# An antibody Fv against a Bacillaceae DUF1428 protein

The starting design is an antibody Fv that sits on a mostly helical face of a DUF1428 domain-containing protein from Bacillaceae. All structures and binding effects described here are computational predictions, with no experimental measurements behind them.

Target sequence: MYTTIYIYRVKRENVESFLDINEKASEIYLANGALEDNTYLADDISGDHGCSGLVDLIDIKDNEVVLFGQTVFRNKSHCEAVMKLVNDDEEINKLFNDMTEIIDLSKVVTASFIKAVN

Starting design: VH: QVQLQQSGPRLVRPSQTLSLTCAISGDSVSGSKVMWSWIRQSPSRGLEWLGRTVYFAFWINDYAVSVKSRITVNPDTSRNQFTLQLNSVTPEDTALYYCARVPGLNAKTHHVLDYWGQGTLVTVSS VL: QSALTQPASVSGSPGQSITISCTGTSSDVKNLKYVSWYQQHPDKAPKVLLYEVSKRPSGVSSRFSGSKSGNTASLTISGLQAEDQADYHCSSRGSDGNPVFGGGTKLTVL

The prefixes H: and L: mark the heavy and light chains, and unprefixed residues belong to the target. Numbering is sequential along each chain.

CDR-H2 supplies much of the hydrophobic contact. H:Val54, H:Phe56 and H:Ile60 gather around Phe96, while H:Phe58 lies against Tyr29, Met83, Val86 and Asn87. CDR-H3 pairs its backbone with that of Thr100 and Leu105, and L:Arg93 forms a salt bridge with Glu101.

## The heavy-chain loops and their neighbours

The first variant combines H:W59Y and H:L105G, and is expected to reduce affinity sharply. Originally, H:Trp59 makes a backbone hydrogen bond with Asn87, and H:Leu105 both packs and pairs backbones with target Leu105. The variant cannot be placed reliably on the target. Glycine may cost packing and loosen the loop, but neither mutation is tested alone.

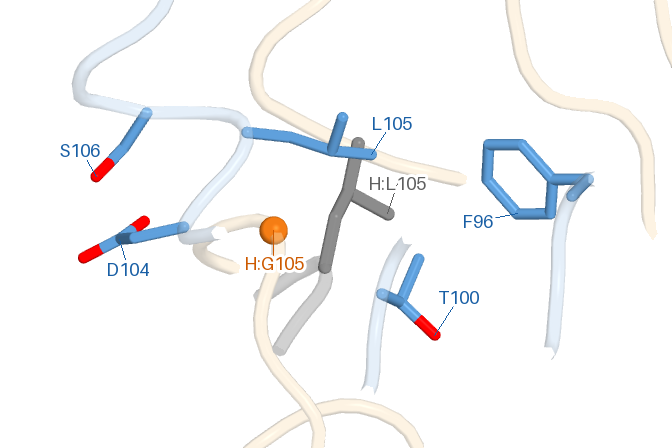
H:L105G is shown near Asp104, Leu105 and Ser106, with the old side chain gray, the new residue orange and target residues blue. The close-ups each come from a single predicted structure, whose polar contacts are dashed; some don't hold up in repeat predictions, and the text doesn't count them.

H:A57P leaves predicted affinity about the same. Proline rests against Tyr6 as alanine does, and L:Arg93 adds packing against Glu101. The ring seems tolerated, but the starting design remains the running best.

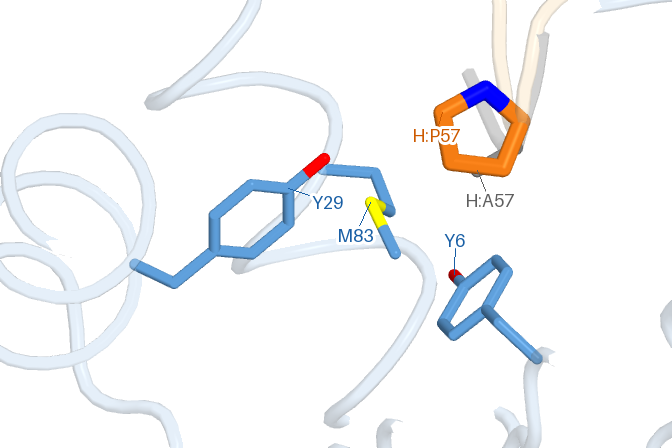
H:A57P is shown with Tyr6, Tyr29 and Met83.

Pairing H:H110N with L:N98Y is expected to reduce affinity. Beforehand, H:His110 lies against Asn97, which L:Asn98 only grazes. The variant's binding geometry is too uncertain for contacts to explain the result, and the pair is dropped.

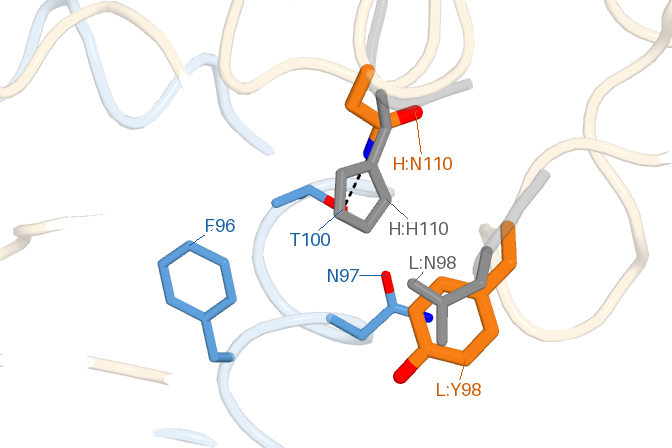
H:H110N and L:N98Y are shown near Phe96, Asn97 and Thr100.

## Along the helix from Ile92 to Glu101

Together, H:I60L and L:V53D are expected to enhance affinity greatly. H:Leu60 keeps isoleucine's contact with Phe96 and also reaches Ile92, whereas light-chain position 53 has no lasting target contact in either form. Elsewhere, L:Arg93 gains packing against Glu101 and H:Met35 loses it with Phe96. Leucine branches farther from the backbone and may fit this hydrophobic patch better, though the pair does not separate the two effects. Both mutations enter the running best.

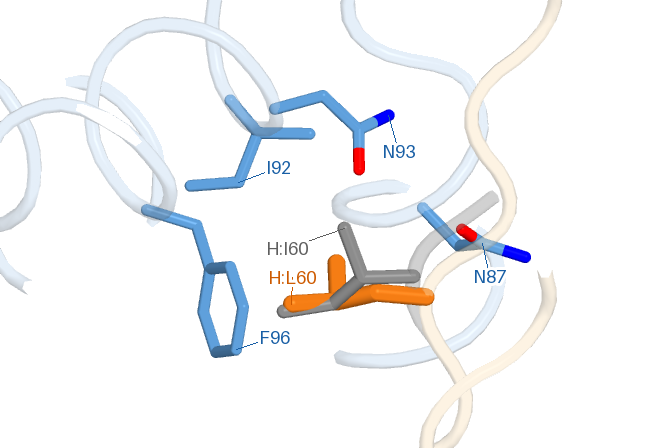
H:I60L is shown among Asn87, Ile92, Asn93 and Phe96.

Reduced affinity is expected from L:K33F with L:S95D. In the running best, L:Lys33 forms a salt bridge with Glu101, which phenylalanine only brushes. Light-chain position 95 makes no steady contact before or after. Removing a positive charge and adding a negative one plausibly suits this acidic patch poorly, and neither change is kept.

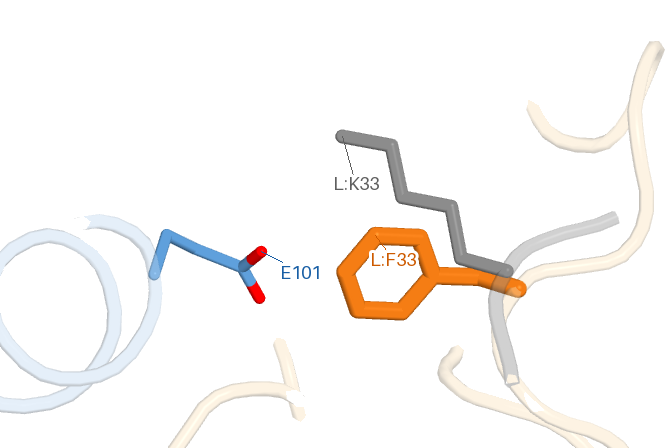
L:K33F is shown beside Glu101.

H:H110N, now alone, is expected to enhance affinity and is carried forward. By this stage H:His110 packs against Thr100 and hydrogen-bonds to it, and the smaller asparagine retains just the bond. H:Arg52 and H:Asp62 lose hydrogen bonds to Asn97, and L:Arg93 loses its Glu101 packing, so the contacts do not explain the gain. The result casts suspicion on L:N98Y in the earlier pair, although the background has also changed.

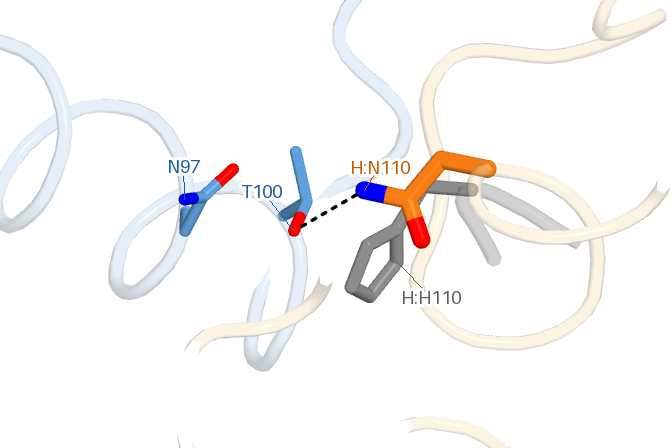
H:H110N is shown with Asn97 and Thr100.

## CDR-H2 around Phe96 and Tyr6

The combination of H:V54K and H:N61K is expected to reduce affinity severely, and is set aside. In the running best, H:Val54 touches Phe96, and H:Asn61 makes backbone hydrogen bonds with Asn87 and Asn93. No dependable binding arrangement emerges for the variant. Burying a long, charged lysine beside Phe96 could be costly, but either mutation may be responsible.

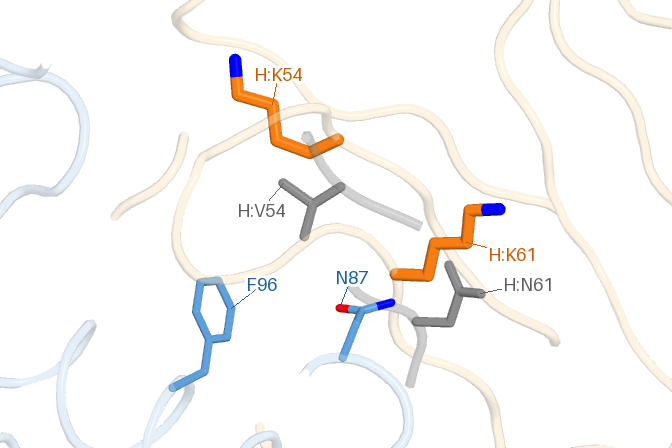
H:N61K and H:V54K are shown with Asn87 and Phe96.

With H:V34A and H:A57P, the expectation is enhanced affinity, and both join the running best. Heavy-chain position 34 has no persistent target contact as valine or alanine, and proline again preserves the Tyr6 contact. The contacts therefore offer no explanation. Since proline alone was neutral in the starting design, the benefit may come from H:Ala34 or from a combined effect on loop shape.

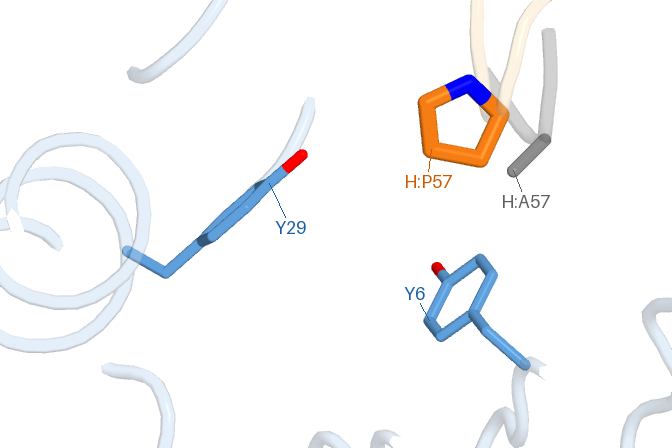
H:A57P is shown beside Tyr6 and Tyr29.

The reversion H:L60I is expected to reduce affinity. Leucine now packs against Asn87, Ile92 and Phe96, whereas isoleucine only skims these residues and Asn93. H:Phe56 also loses its contact with Phe96. This variant isolates the position and supports the inference that branching matters, even between side chains of equal size. H:Leu60 stays.

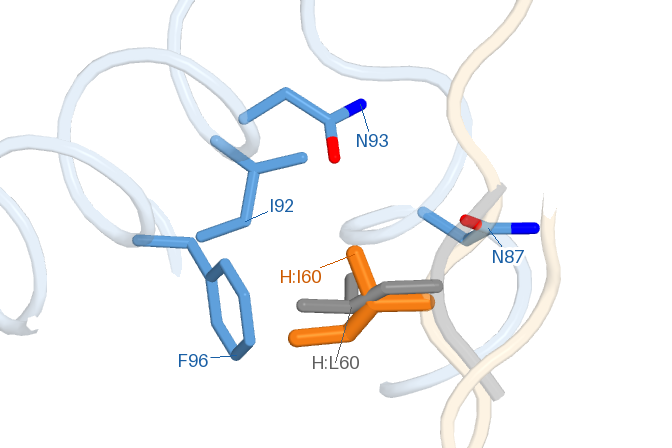
H:L60I is shown among Asn87, Ile92, Asn93 and Phe96.

## CDR-H3 beside Asp104

A large reduction in affinity is expected when H:P57N accompanies H:N106L. H:Asn57 keeps the packing against Tyr6 and adds a hydrogen bond to it. H:Leu106 still touches Asp104 but loses the hydrogen bond that asparagine makes. A nonpolar group beside a carboxylate may be unfavorable, as may the loss of proline's rigidity. Neither mutation is retained.

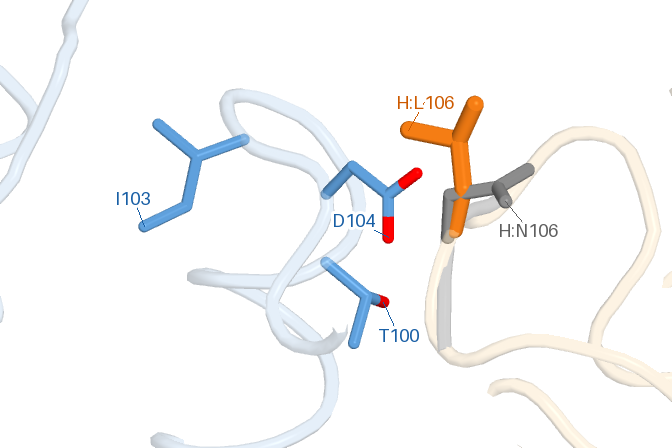
H:N106L is shown with Thr100, Ile103 and Asp104.

H:N106Q with L:D96N is expected to leave affinity essentially unchanged. Glutamine preserves both the packing and the hydrogen bond with Asp104, consistent with an amide suiting this position. L:Asn96 makes a backbone hydrogen bond with Asn97, which the aspartate scarcely reaches in the running best. With no net gain, the variant is not adopted.

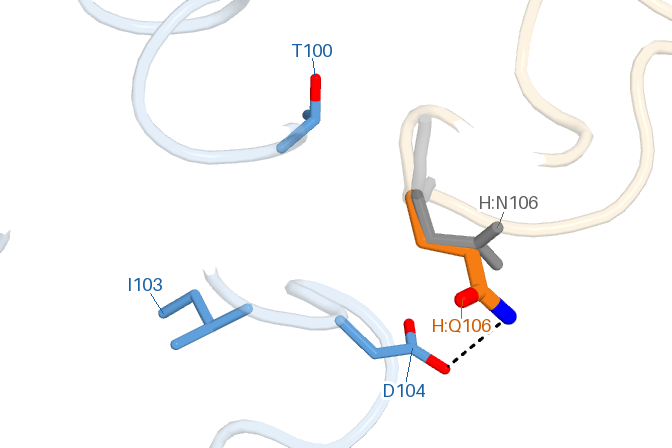
H:N106Q is shown with Thr100, Ile103 and Asp104.

## The patch around Tyr29 and Met83

Introducing H:F58L and H:A107M is expected to reduce affinity strongly. H:Phe58 spans Tyr29, Met83, Val86 and Asn87, but leucine reaches only Met83, which H:Pro57 now touches too. H:Met107 keeps alanine's backbone bond with Thr100 and its packing against Glu101. Loss of the broad aromatic ring is the likelier cause, though it is not isolated, and the pair is discarded.

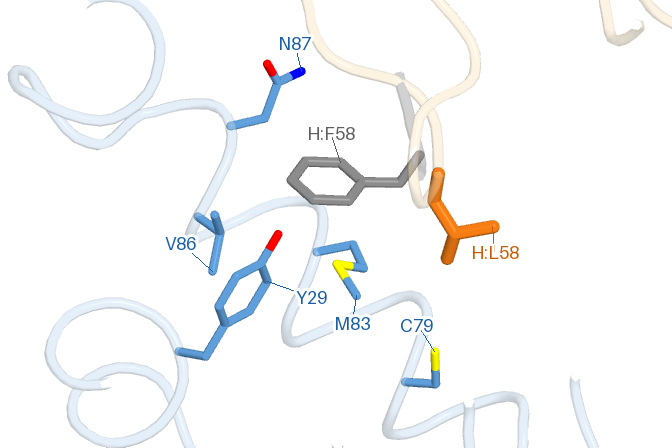
H:F58L is shown among Tyr29, Met83, Val86 and Asn87.

For H:F58Y with L:G97S, reduced affinity is expected. Tyrosine likewise retains only Met83, again joined by H:Pro57, which suggests that its hydroxyl is hard to accommodate. L:Ser97 rests against target Asn97 but lacks the backbone hydrogen bond seen with glycine. Either loss could matter, and the running best stands.

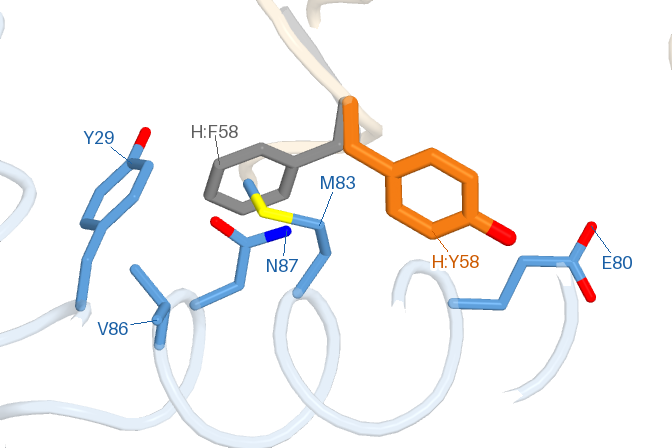
H:F58Y is shown among Tyr29, Glu80, Met83, Val86 and Asn87.

H:K33L together with H:F58I is expected to reduce affinity greatly. Leucine touches Ser106 as lysine does, although the charge is gone. Isoleucine holds Met83 and Val86 but gives up Tyr29 and Asn87. Incomplete coverage of this patch is again a plausible cause, and neither mutation is kept.

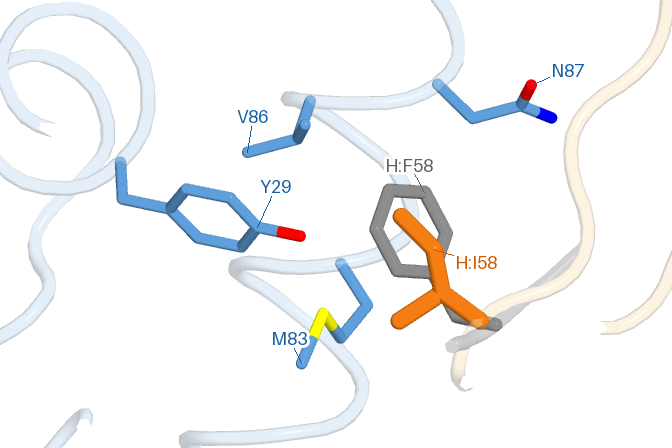
H:F58I is shown among Tyr29, Met83, Val86 and Asn87.

## The interface as a whole

The best design overall carries H:V34A, H:A57P, H:I60L, H:H110N and L:V53D. Together they are expected to enhance affinity greatly over the start, and the interface is modelled with confidence.

Final design: VH: QVQLQQSGPRLVRPSQTLSLTCAISGDSVSGSKAMWSWIRQSPSRGLEWLGRTVYFPFWLNDYAVSVKSRITVNPDTSRNQFTLQLNSVTPEDTALYYCARVPGLNAKTNHVLDYWGQGTLVTVSS VL: QSALTQPASVSGSPGQSITISCTGTSSDVKNLKYVSWYQQHPDKAPKVLLYEDSKRPSGVSSRFSGSKSGNTASLTISGLQAEDQADYHCSSRGSDGNPVFGGGTKLTVL

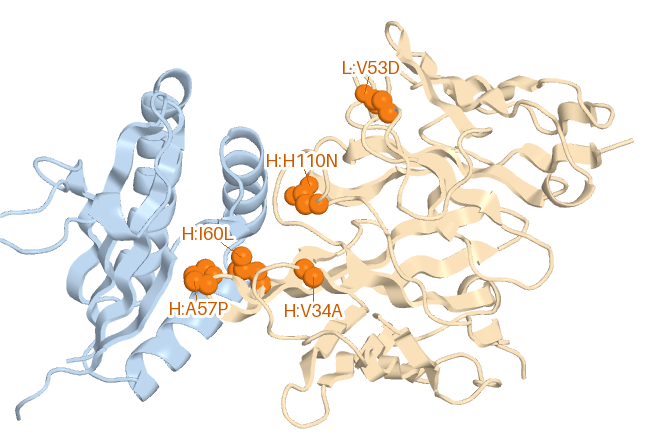
The final complex is shown with the target pale blue, the binder pale orange and side chains that differ from the start as orange spheres.

Against this target, the predictions favor a closely fitted hydrophobic CDR-H2. H:Val54 and H:Phe56 cover Phe96, and H:Leu60 reaches Ile92 and Phe96 better than isoleucine does. H:Phe58 covers the Tyr29 and Met83 patch more fully than leucine, isoleucine or tyrosine, although each replacement comes with a second mutation.

Around that core, they favor polar partners: an amide at heavy-chain position 106 for Asp104, H:Asn110 for Thr100, and positive light-chain residues near Glu101, notably L:Arg93. Backbone hydrogen bonds involving H:Asn61, H:Leu105, H:Ala107 and L:Gly97 complete the interface.

On the less direct evidence of paired mutations, the predictions discourage lysines in CDR-H2 near Phe96, glycine in place of H:Leu105, and nonpolar replacements for the partners of Glu101 and Asp104.